The binder covers a patch of helices and an adjoining loop on a carph-isopro domain-containing protein from Paracoccus, where acidic and basic side chains lie beside aromatic and aliphatic ones. Every structure and binding outcome here is computed by a model, not measured.

Target sequence: MTYAHRIIQKFGGVRAAAAACRKAPSTVQGWKDRGSIPDAEKPLVLAAAIRNGIAISRDDFWPIDSTTSEDAA

Starting nanobody: QVQLVESGGGLVQAGDSLRLSCAASGRTDSLDRMGWFRQAPGKERERVASIDLRTGSTDYADSVKGRFTISRDNAKRTLYLQMNTLKPEDTAVYYCAAFDVLLRTYWGQGTQVTVSS

The predicted pose of the binder on its target:
Amino acid sequence: MTYAHRIIQKFGGVRAAAAACRKAPSTVQGWKDRGSIPDAEKPLVLAAAIRNGIAISRDDFWPIDSTTSEDAA
Amino acid sequence: QVQLVESGGGLVQAGDSLRLSCAASGRTDSLDRMGWFRQAPGKERERVASIDLRTGSTDYADSVKGRFTISRDNAKRTLYLQMNTLKPEDTAVYYCAAFDVLLRTYWGQGTQVTVSS
């Protein structure tokens, strides 16, 4: 399970994560399908988790599985 | 931007020690966490160790606790991994990684560590 999939699942799925992050569901589905969250969106996702009492921390964003990381230098 | 360059890998025998280095350059002032990861052929990349650059707090995978030590040189933004009592299962490409305060992740290109019995 990719880090993006795991994070989305902690929100309660694509639609729940989209609502919490104030993004279109298609945008969040894209994150899940790619297995990564764009770098520009990561702080917003973390902030949304904090606002909603969801147990997500900075360490949840490490790409520690077999899925290719989308993180850019 | 941030560039990470690993060094110190090589071929050693079981029981030997190695010290990996990761030189960080570019806009390193915004980095707040660094770590070491490894990937053996046909396996998933796994976290080995991480360090909070503000507090110095460290965290280790269970498989390396007591054998590996993560440390840093704040003046030069160099991250180290001291690997003692190396085992054949430690054989992998070791990657340096960093987070900045915006959760941007930076990766080095990796350094090979091979431990023969």

Numbering is sequential along each chain and follows no antibody scheme. The target's helices supply Asp39, Lys42, Leu46, Arg58, Asp59 and Phe61, and its loop supplies Trp62, Pro63 and Ile64. Each step makes swaps in the binder and compares the variant with the baseline, the best design so far.

## Step 1: positions 33 and 100

In CDR1, Arg33 pairs with target Asp59, rests on Trp62 and lies near the like-charged Arg58. In CDR3, Asp100 hydrogen-bonds through its backbone to target Arg58. Is Arg33Gln + Asp100Gly predicted to damage binding?

Result: It is; binding suffers. The model cannot place the variant reliably, so new contacts are unknown. Glutamine cannot form a salt bridge, and glycine may loosen CDR3.

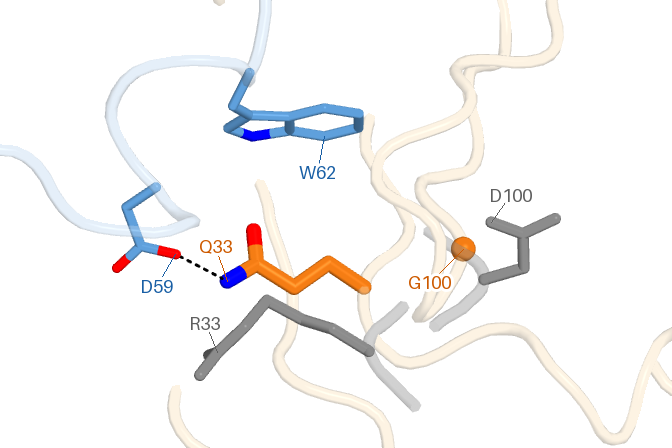
Arg33Gln + Asp100Gly with target Asp59 and Trp62; close-ups show old side chains in gray, new ones in orange and target residues in blue. Only one of the repeated predictions is pictured each time, with dashes for its possible hydrogen bonds; a bond that most other predictions lack is treated as absent in the text.

## Step 2: positions 35 and 106

Gly35 in CDR1 grazes target Trp62, while Tyr106 in CDR3 has no consistent contact. Is the binder expected to be worse after Gly35Lys + Tyr106Arg?

Result: Yes, it is predicted to bind worse. Its placement is uncertain, but a long, charged lysine may not fit where glycine left room beside the target's tryptophan.

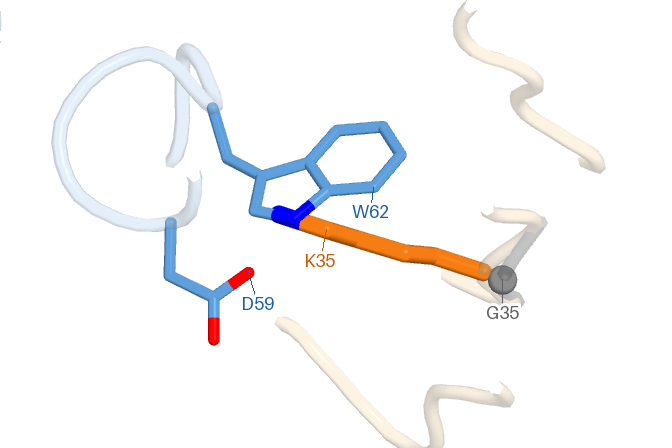
Gly35Lys, laid onto the earlier design's pose, with target Asp59 and Trp62.

## Step 3: positions 102, 104 and 105

In CDR3, Leu102 skims target Asp39, Lys42 and Pro43. Arg104 leans on target Asp39, and Thr105 hydrogen-bonds to target Lys42 and touches Trp62. What is the computed outcome of Leu102Phe + Arg104Tyr + Thr105Trp?

Result: Impaired binding is predicted. No dependable binding mode emerges. The added rings may crowd the loop, and tryptophan lacks threonine's hydroxyl.

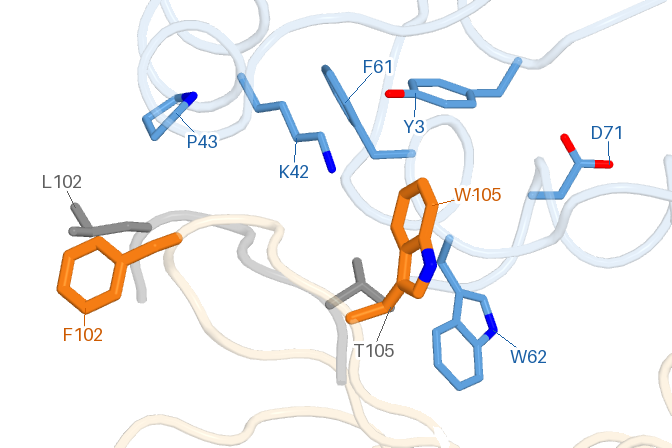
Thr105Trp and Leu102Phe with target residues including Lys42, Pro43, Phe61 and Trp62.

## Step 4: positions 32 and 100

Both aspartates engage target Arg58, Asp32 in CDR1 by a salt bridge and Asp100 through its backbone. Would Asp32Pro + Asp100Glu be worth keeping?

Result: No, predicted binding declines. The geometry is unresolved. Proline removes a charge partner for target Arg58 and constrains CDR1, which may matter more than lengthening the other acid.

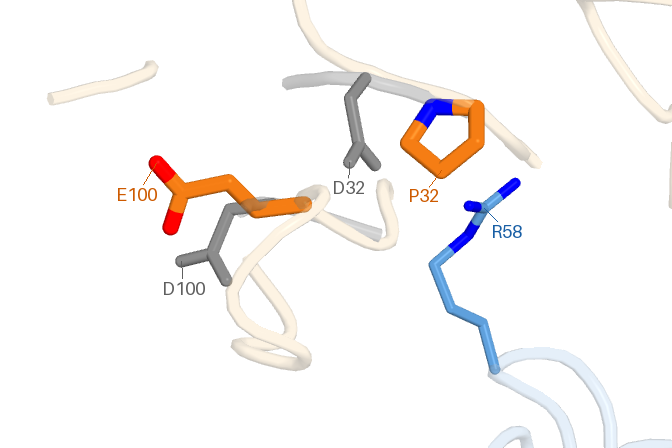
Asp32Pro + Asp100Glu with target Arg58.

## Step 5: positions 32, 105 and 106

Binder Asp32 and Thr105 hold target Arg58 and Lys42 respectively, while binder Tyr106 has no regular partner. Does the model favor complex formation after Asp32Asn + Thr105Asn + Tyr106Val?

Result: It is disfavored in the prediction. The variant has no trustworthy placement. Neutralizing position 32 and reshaping the polar group at 105 could weaken the hold on both basic target residues.

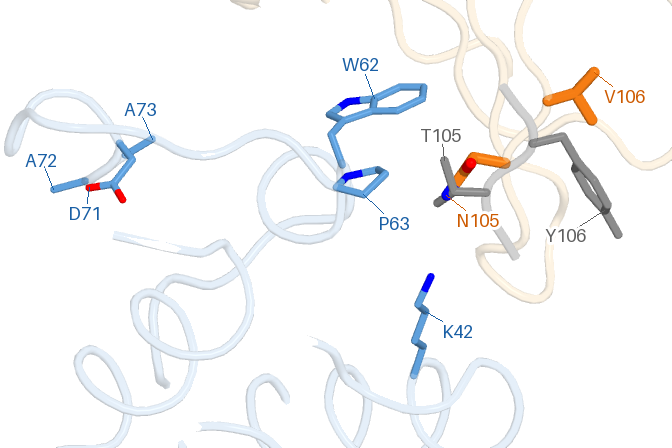
Thr105Asn and Tyr106Val with target residues including Lys42, Trp62 and Pro63.

## Step 6: positions 99 and 104

In CDR3, Phe99 sits against target Phe61 and Trp62, and Arg104 against target Asp39. Which is predicted to bind more tightly, Phe99Tyr + Arg104Gly or the baseline?

Result: The baseline. The model does not settle on an arrangement for the variant. The added hydroxyl may fit poorly, or glycine may make the loop too flexible.

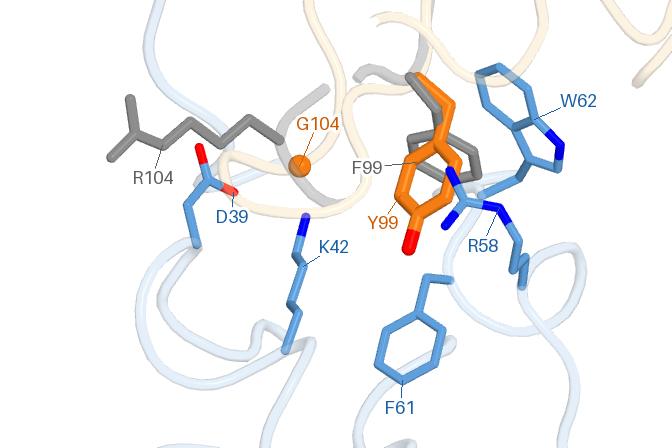
Phe99Tyr + Arg104Gly, laid onto the earlier design's pose, with target Asp39, Lys42, Arg58, Phe61 and Trp62.

## Step 7: positions 33, 103 and 105

Leu103 in CDR3 nestles among target Lys42, Leu46, Arg58 and Phe61, with a backbone hydrogen bond to Lys42. Binder Arg33 and Thr105 bond to target Asp59 and Lys42 respectively. Is Arg33Phe + Leu103Ala + Thr105Val expected to harm binding?

Result: It is; predicted binding weakens. The docking is unreliable. A charge, a hydroxyl and much nonpolar surface disappear together, and any could be responsible.

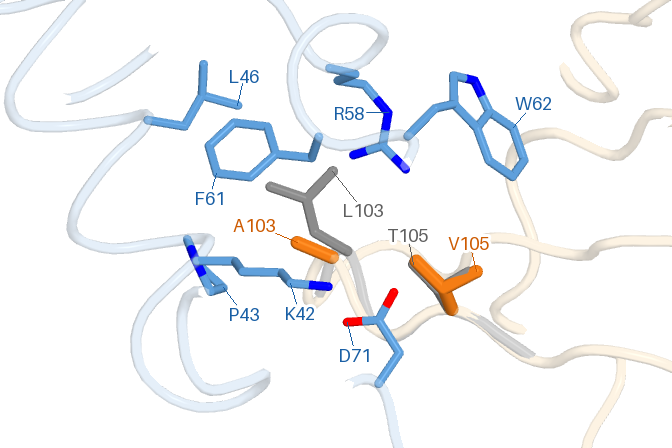
Leu103Ala and Thr105Val, laid onto the earlier design's pose, with target residues including Lys42, Leu46, Arg58 and Phe61.

## Step 8: positions 33 and 104

Binder Arg33 reaches target Asp59 and Trp62 but also approaches Arg58. Binder Arg104 touches target Asp39. Is the binder predicted to be worse after Arg33Lys + Arg104Ser?

Result: No, it is predicted to bind better, and both swaps enter the baseline. Lys33 keeps the salt bridge and ring contact without the close approach to target Arg58, and Ser104 still touches target Asp39. Reduced repulsion may help, though neither swap is isolated.

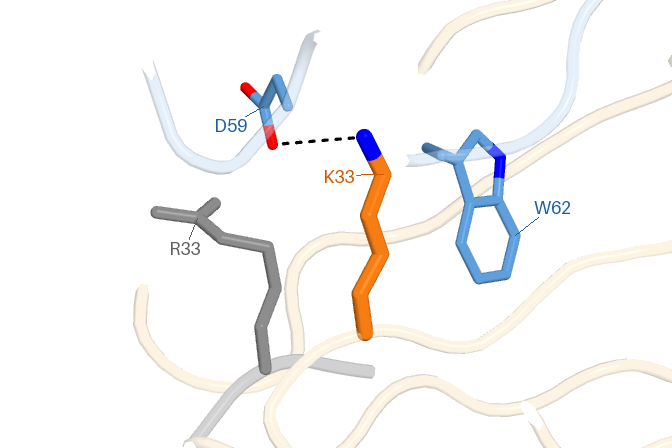
Arg33Lys with target Asp59 and Trp62.

## Step 9: positions 29, 99 and 101

Asp29 in CDR1 has no lasting contact. Binder Phe99 meets target Phe61 and Trp62, and the backbone of Val101 in CDR3 hydrogen-bonds to target Arg58. How does the model characterize Asp29Phe + Phe99Leu + Val101Tyr?

Result: Greatly improved binding is predicted, and all three swaps are carried forward. Phe29 has no steady partner either, Leu99 retains only target Trp62, and Tyr101 keeps the backbone bond. These contacts do not explain the gain.

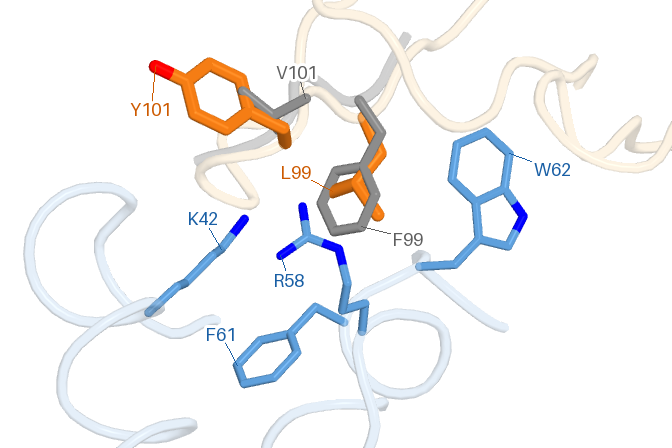
Phe99Leu and Val101Tyr with target Lys42, Arg58, Phe61 and Trp62.

## Step 10: positions 50 and 99

Ser50 in CDR2 and Leu99 in CDR3 both lie against target Trp62. If adopted, would Ser50Asp + Leu99Arg be worth keeping?

Result: Yes, predicted binding improves, and this becomes the baseline. Both new residues still touch target Trp62, and Asp50 now hydrogen-bonds to it. Arg99 adds a salt bridge to target Asp59 and a hydrogen bond to the backbone of Arg58, while binder framework Arg47 gains contact with target Ile64. Together these probably outweigh placing Arg99 near the positive charge of target Arg58.

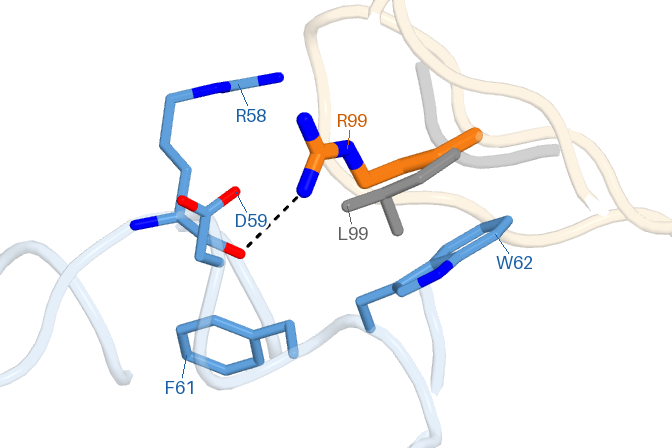
Leu99Arg with target Arg58, Asp59, Phe61 and Trp62.

## Step 11: positions 33 and 104

Binder Lys33 pairs with target Asp59 and rests on Trp62, while binder Ser104 touches target Asp39. Is complex formation favored or disfavored by Lys33Arg + Ser104Asn?

Result: Strongly disfavored, by prediction. Both positions keep their contacts, but binder Arg99 loses its salt bridge to target Asp59, and binder Leu103 loses target Leu46. The bulkier Arg33 may compete with Arg99, or Asn104 may shift the loop.

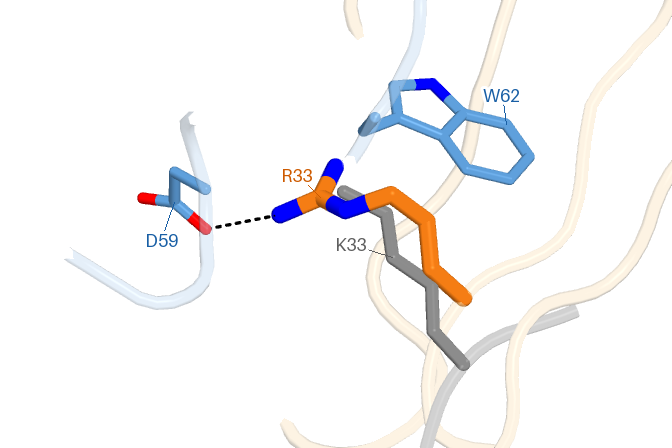
Lys33Arg with target Asp59 and Trp62.

## Step 12: positions 99 and 102

Binder Arg99 engages target Arg58, Asp59 and Trp62, whereas binder Leu102 only brushes the target. Which should bind more tightly in the model, Arg99Tyr + Leu102Phe or the baseline?

Result: The baseline, by a wide predicted margin. Tyr99 hydrogen-bonds to target Asp59 and touches Trp62, but forfeits the salt bridge and the bond to the Arg58 backbone. Phe102 remains peripheral, so the losses at 99 are the likelier cause.

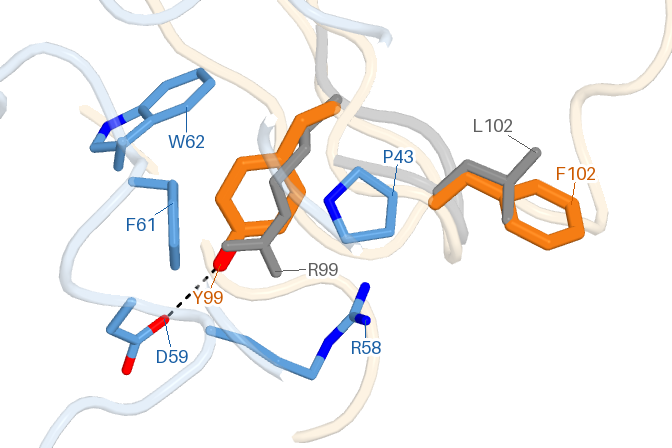
Arg99Tyr + Leu102Phe with target Pro43, Arg58, Asp59, Phe61 and Trp62.

## Step 13: positions 103 and 105

Binder Leu103 lies among target Lys42, Leu46, Arg58 and Phe61. Binder Thr105 hydrogen-bonds to target Lys42 and, through backbone, to Asp39. Is Leu103Arg + Thr105Gly predicted to damage binding?

Result: It is, severely. No credible placement is found. Arginine would bring positive charge between target Lys42 and Arg58, and glycine removes the hydroxyl at 105; both plausibly hurt.

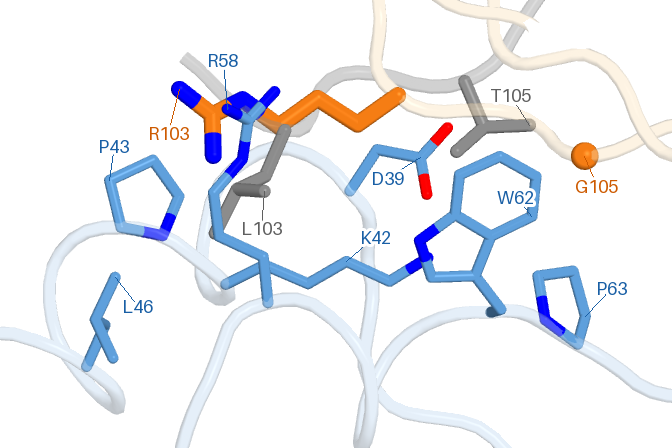
Leu103Arg + Thr105Gly with target residues including Asp39, Lys42, Leu46 and Arg58.

## Step 14: positions 32, 50 and 101

Binder Asp32 and the backbone of Tyr101 hold target Arg58, while binder Asp50 hydrogen-bonds to target Trp62. Is the binder expected to be worse after Asp32Glu + Asp50Ser + Tyr101Phe?

Result: Yes, it is predicted to bind worse. Glu32 and Phe101 preserve their bonds, but Ser50 touches target Trp62 without a hydrogen bond. Binder Ala97 also loses target Trp62, and binder Asp100 its backbone bond to target Arg58. These conservative swaps seem to loosen the surrounding fit.

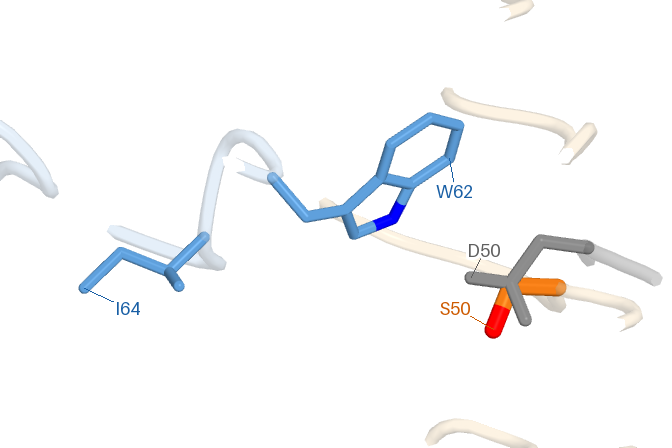
Asp50Ser with target Trp62 and Ile64.

## Step 15: positions 99 and 103

Binder Arg99 bonds to target Asp59 and the Arg58 backbone, and binder Leu103 fits against target Lys42, Leu46, Arg58 and Phe61. What outcome is computed for Arg99Ile + Leu103Trp?

Result: Greatly impaired binding is predicted. The bound geometry is uncertain. Isoleucine cannot make arginine's polar bonds, and tryptophan may be too large for leucine's niche.

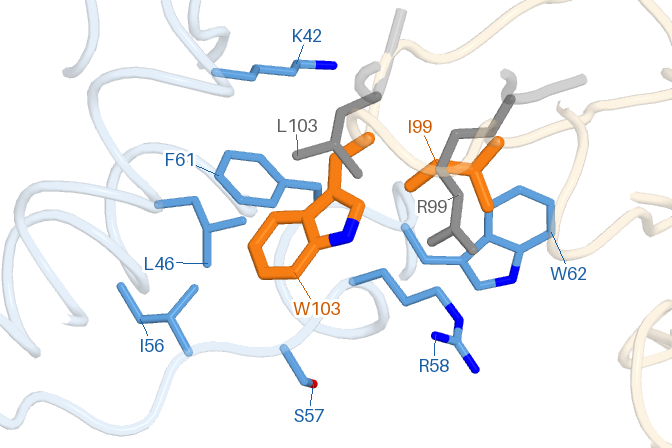
Leu103Trp and Arg99Ile with target residues including Lys42, Leu46, Arg58, Phe61 and Trp62.

## Step 16: positions 101 and 103

Binder Tyr101 hydrogen-bonds through its backbone to target Arg58, which binder Leu103 touches along with target Lys42, Leu46 and Phe61. Would Tyr101Glu + Leu103Glu be worth keeping?

Result: No, predicted binding declines sharply. Glu103 gains a salt bridge to target Arg58 and keeps its other contacts except Phe61. Glu101 loses the backbone bond, and binder Arg99 now leans on target Arg58 instead of bonding to its backbone. The new charge pair apparently cannot repay these losses and the cost of removing water from a carboxylate.

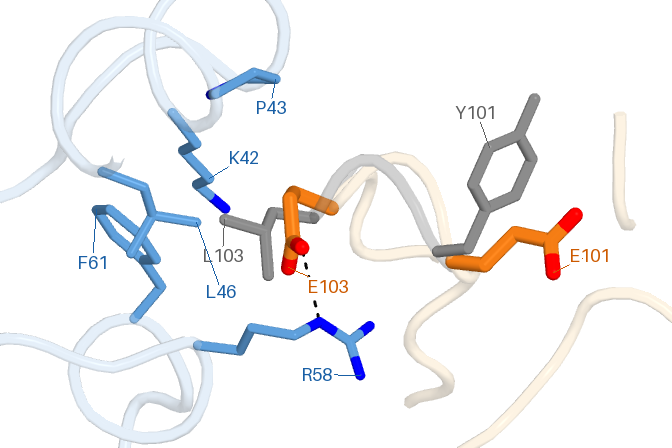
Leu103Glu and Tyr101Glu with target Lys42, Pro43, Leu46, Arg58 and Phe61.

## The best design

The best design comes from step 10 and carries Asp29Phe + Arg33Lys + Ser50Asp + Phe99Arg + Val101Tyr + Arg104Ser. It is predicted to bind far better than the start, with a confidently modelled interface.

Final nanobody: QVQLVESGGGLVQAGDSLRLSCAASGRTFSLDKMGWFRQAPGKERERVADIDLRTGSTDYADSVKGRFTISRDNAKRTLYLQMNTLKPEDTAVYYCAARDYLLSTYWGQGTQVTVSS

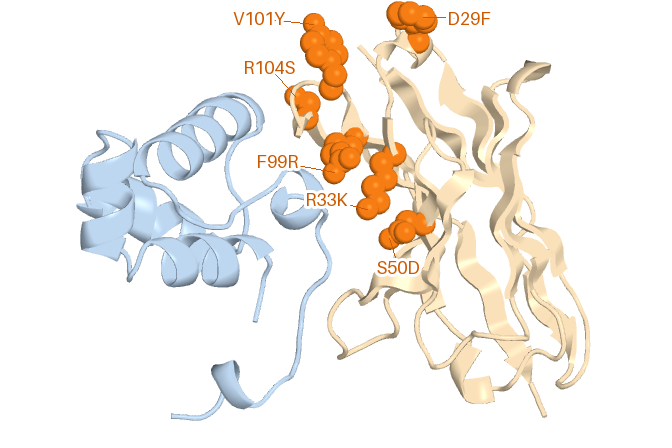
The whole final complex, with the target pale blue, the binder pale orange and side chains that differ from the start as orange spheres.

## What this target wants

The predictions favor matching the target's neighboring charges: binder Asp32 for target Arg58, and binder Lys33 and Arg99 for target Asp59. Target Trp62 is surrounded by binder Lys33, Phe37, Ala97 and Arg99, with a hydrogen bond from Asp50. The backbones of binder Asp100 and Tyr101 also hold target Arg58.

Along the target's helices, the predictions favor a medium-sized nonpolar leucine at binder position 103, a small serine at 104 and threonine at 105 to bond with target Lys42. Every variant replacing Leu103 or Thr105 fares worse. Binder Phe29 and Tyr101 accompany the large predicted gain, but their side chains' roles remain unexplained.

The predictions argue against charge or a large size change at 103, losing the charges at 32, 33 or 99, and adding bulk at 35 or glycine within CDR3. Because every step combines swaps, these preferences are inferences about individual positions.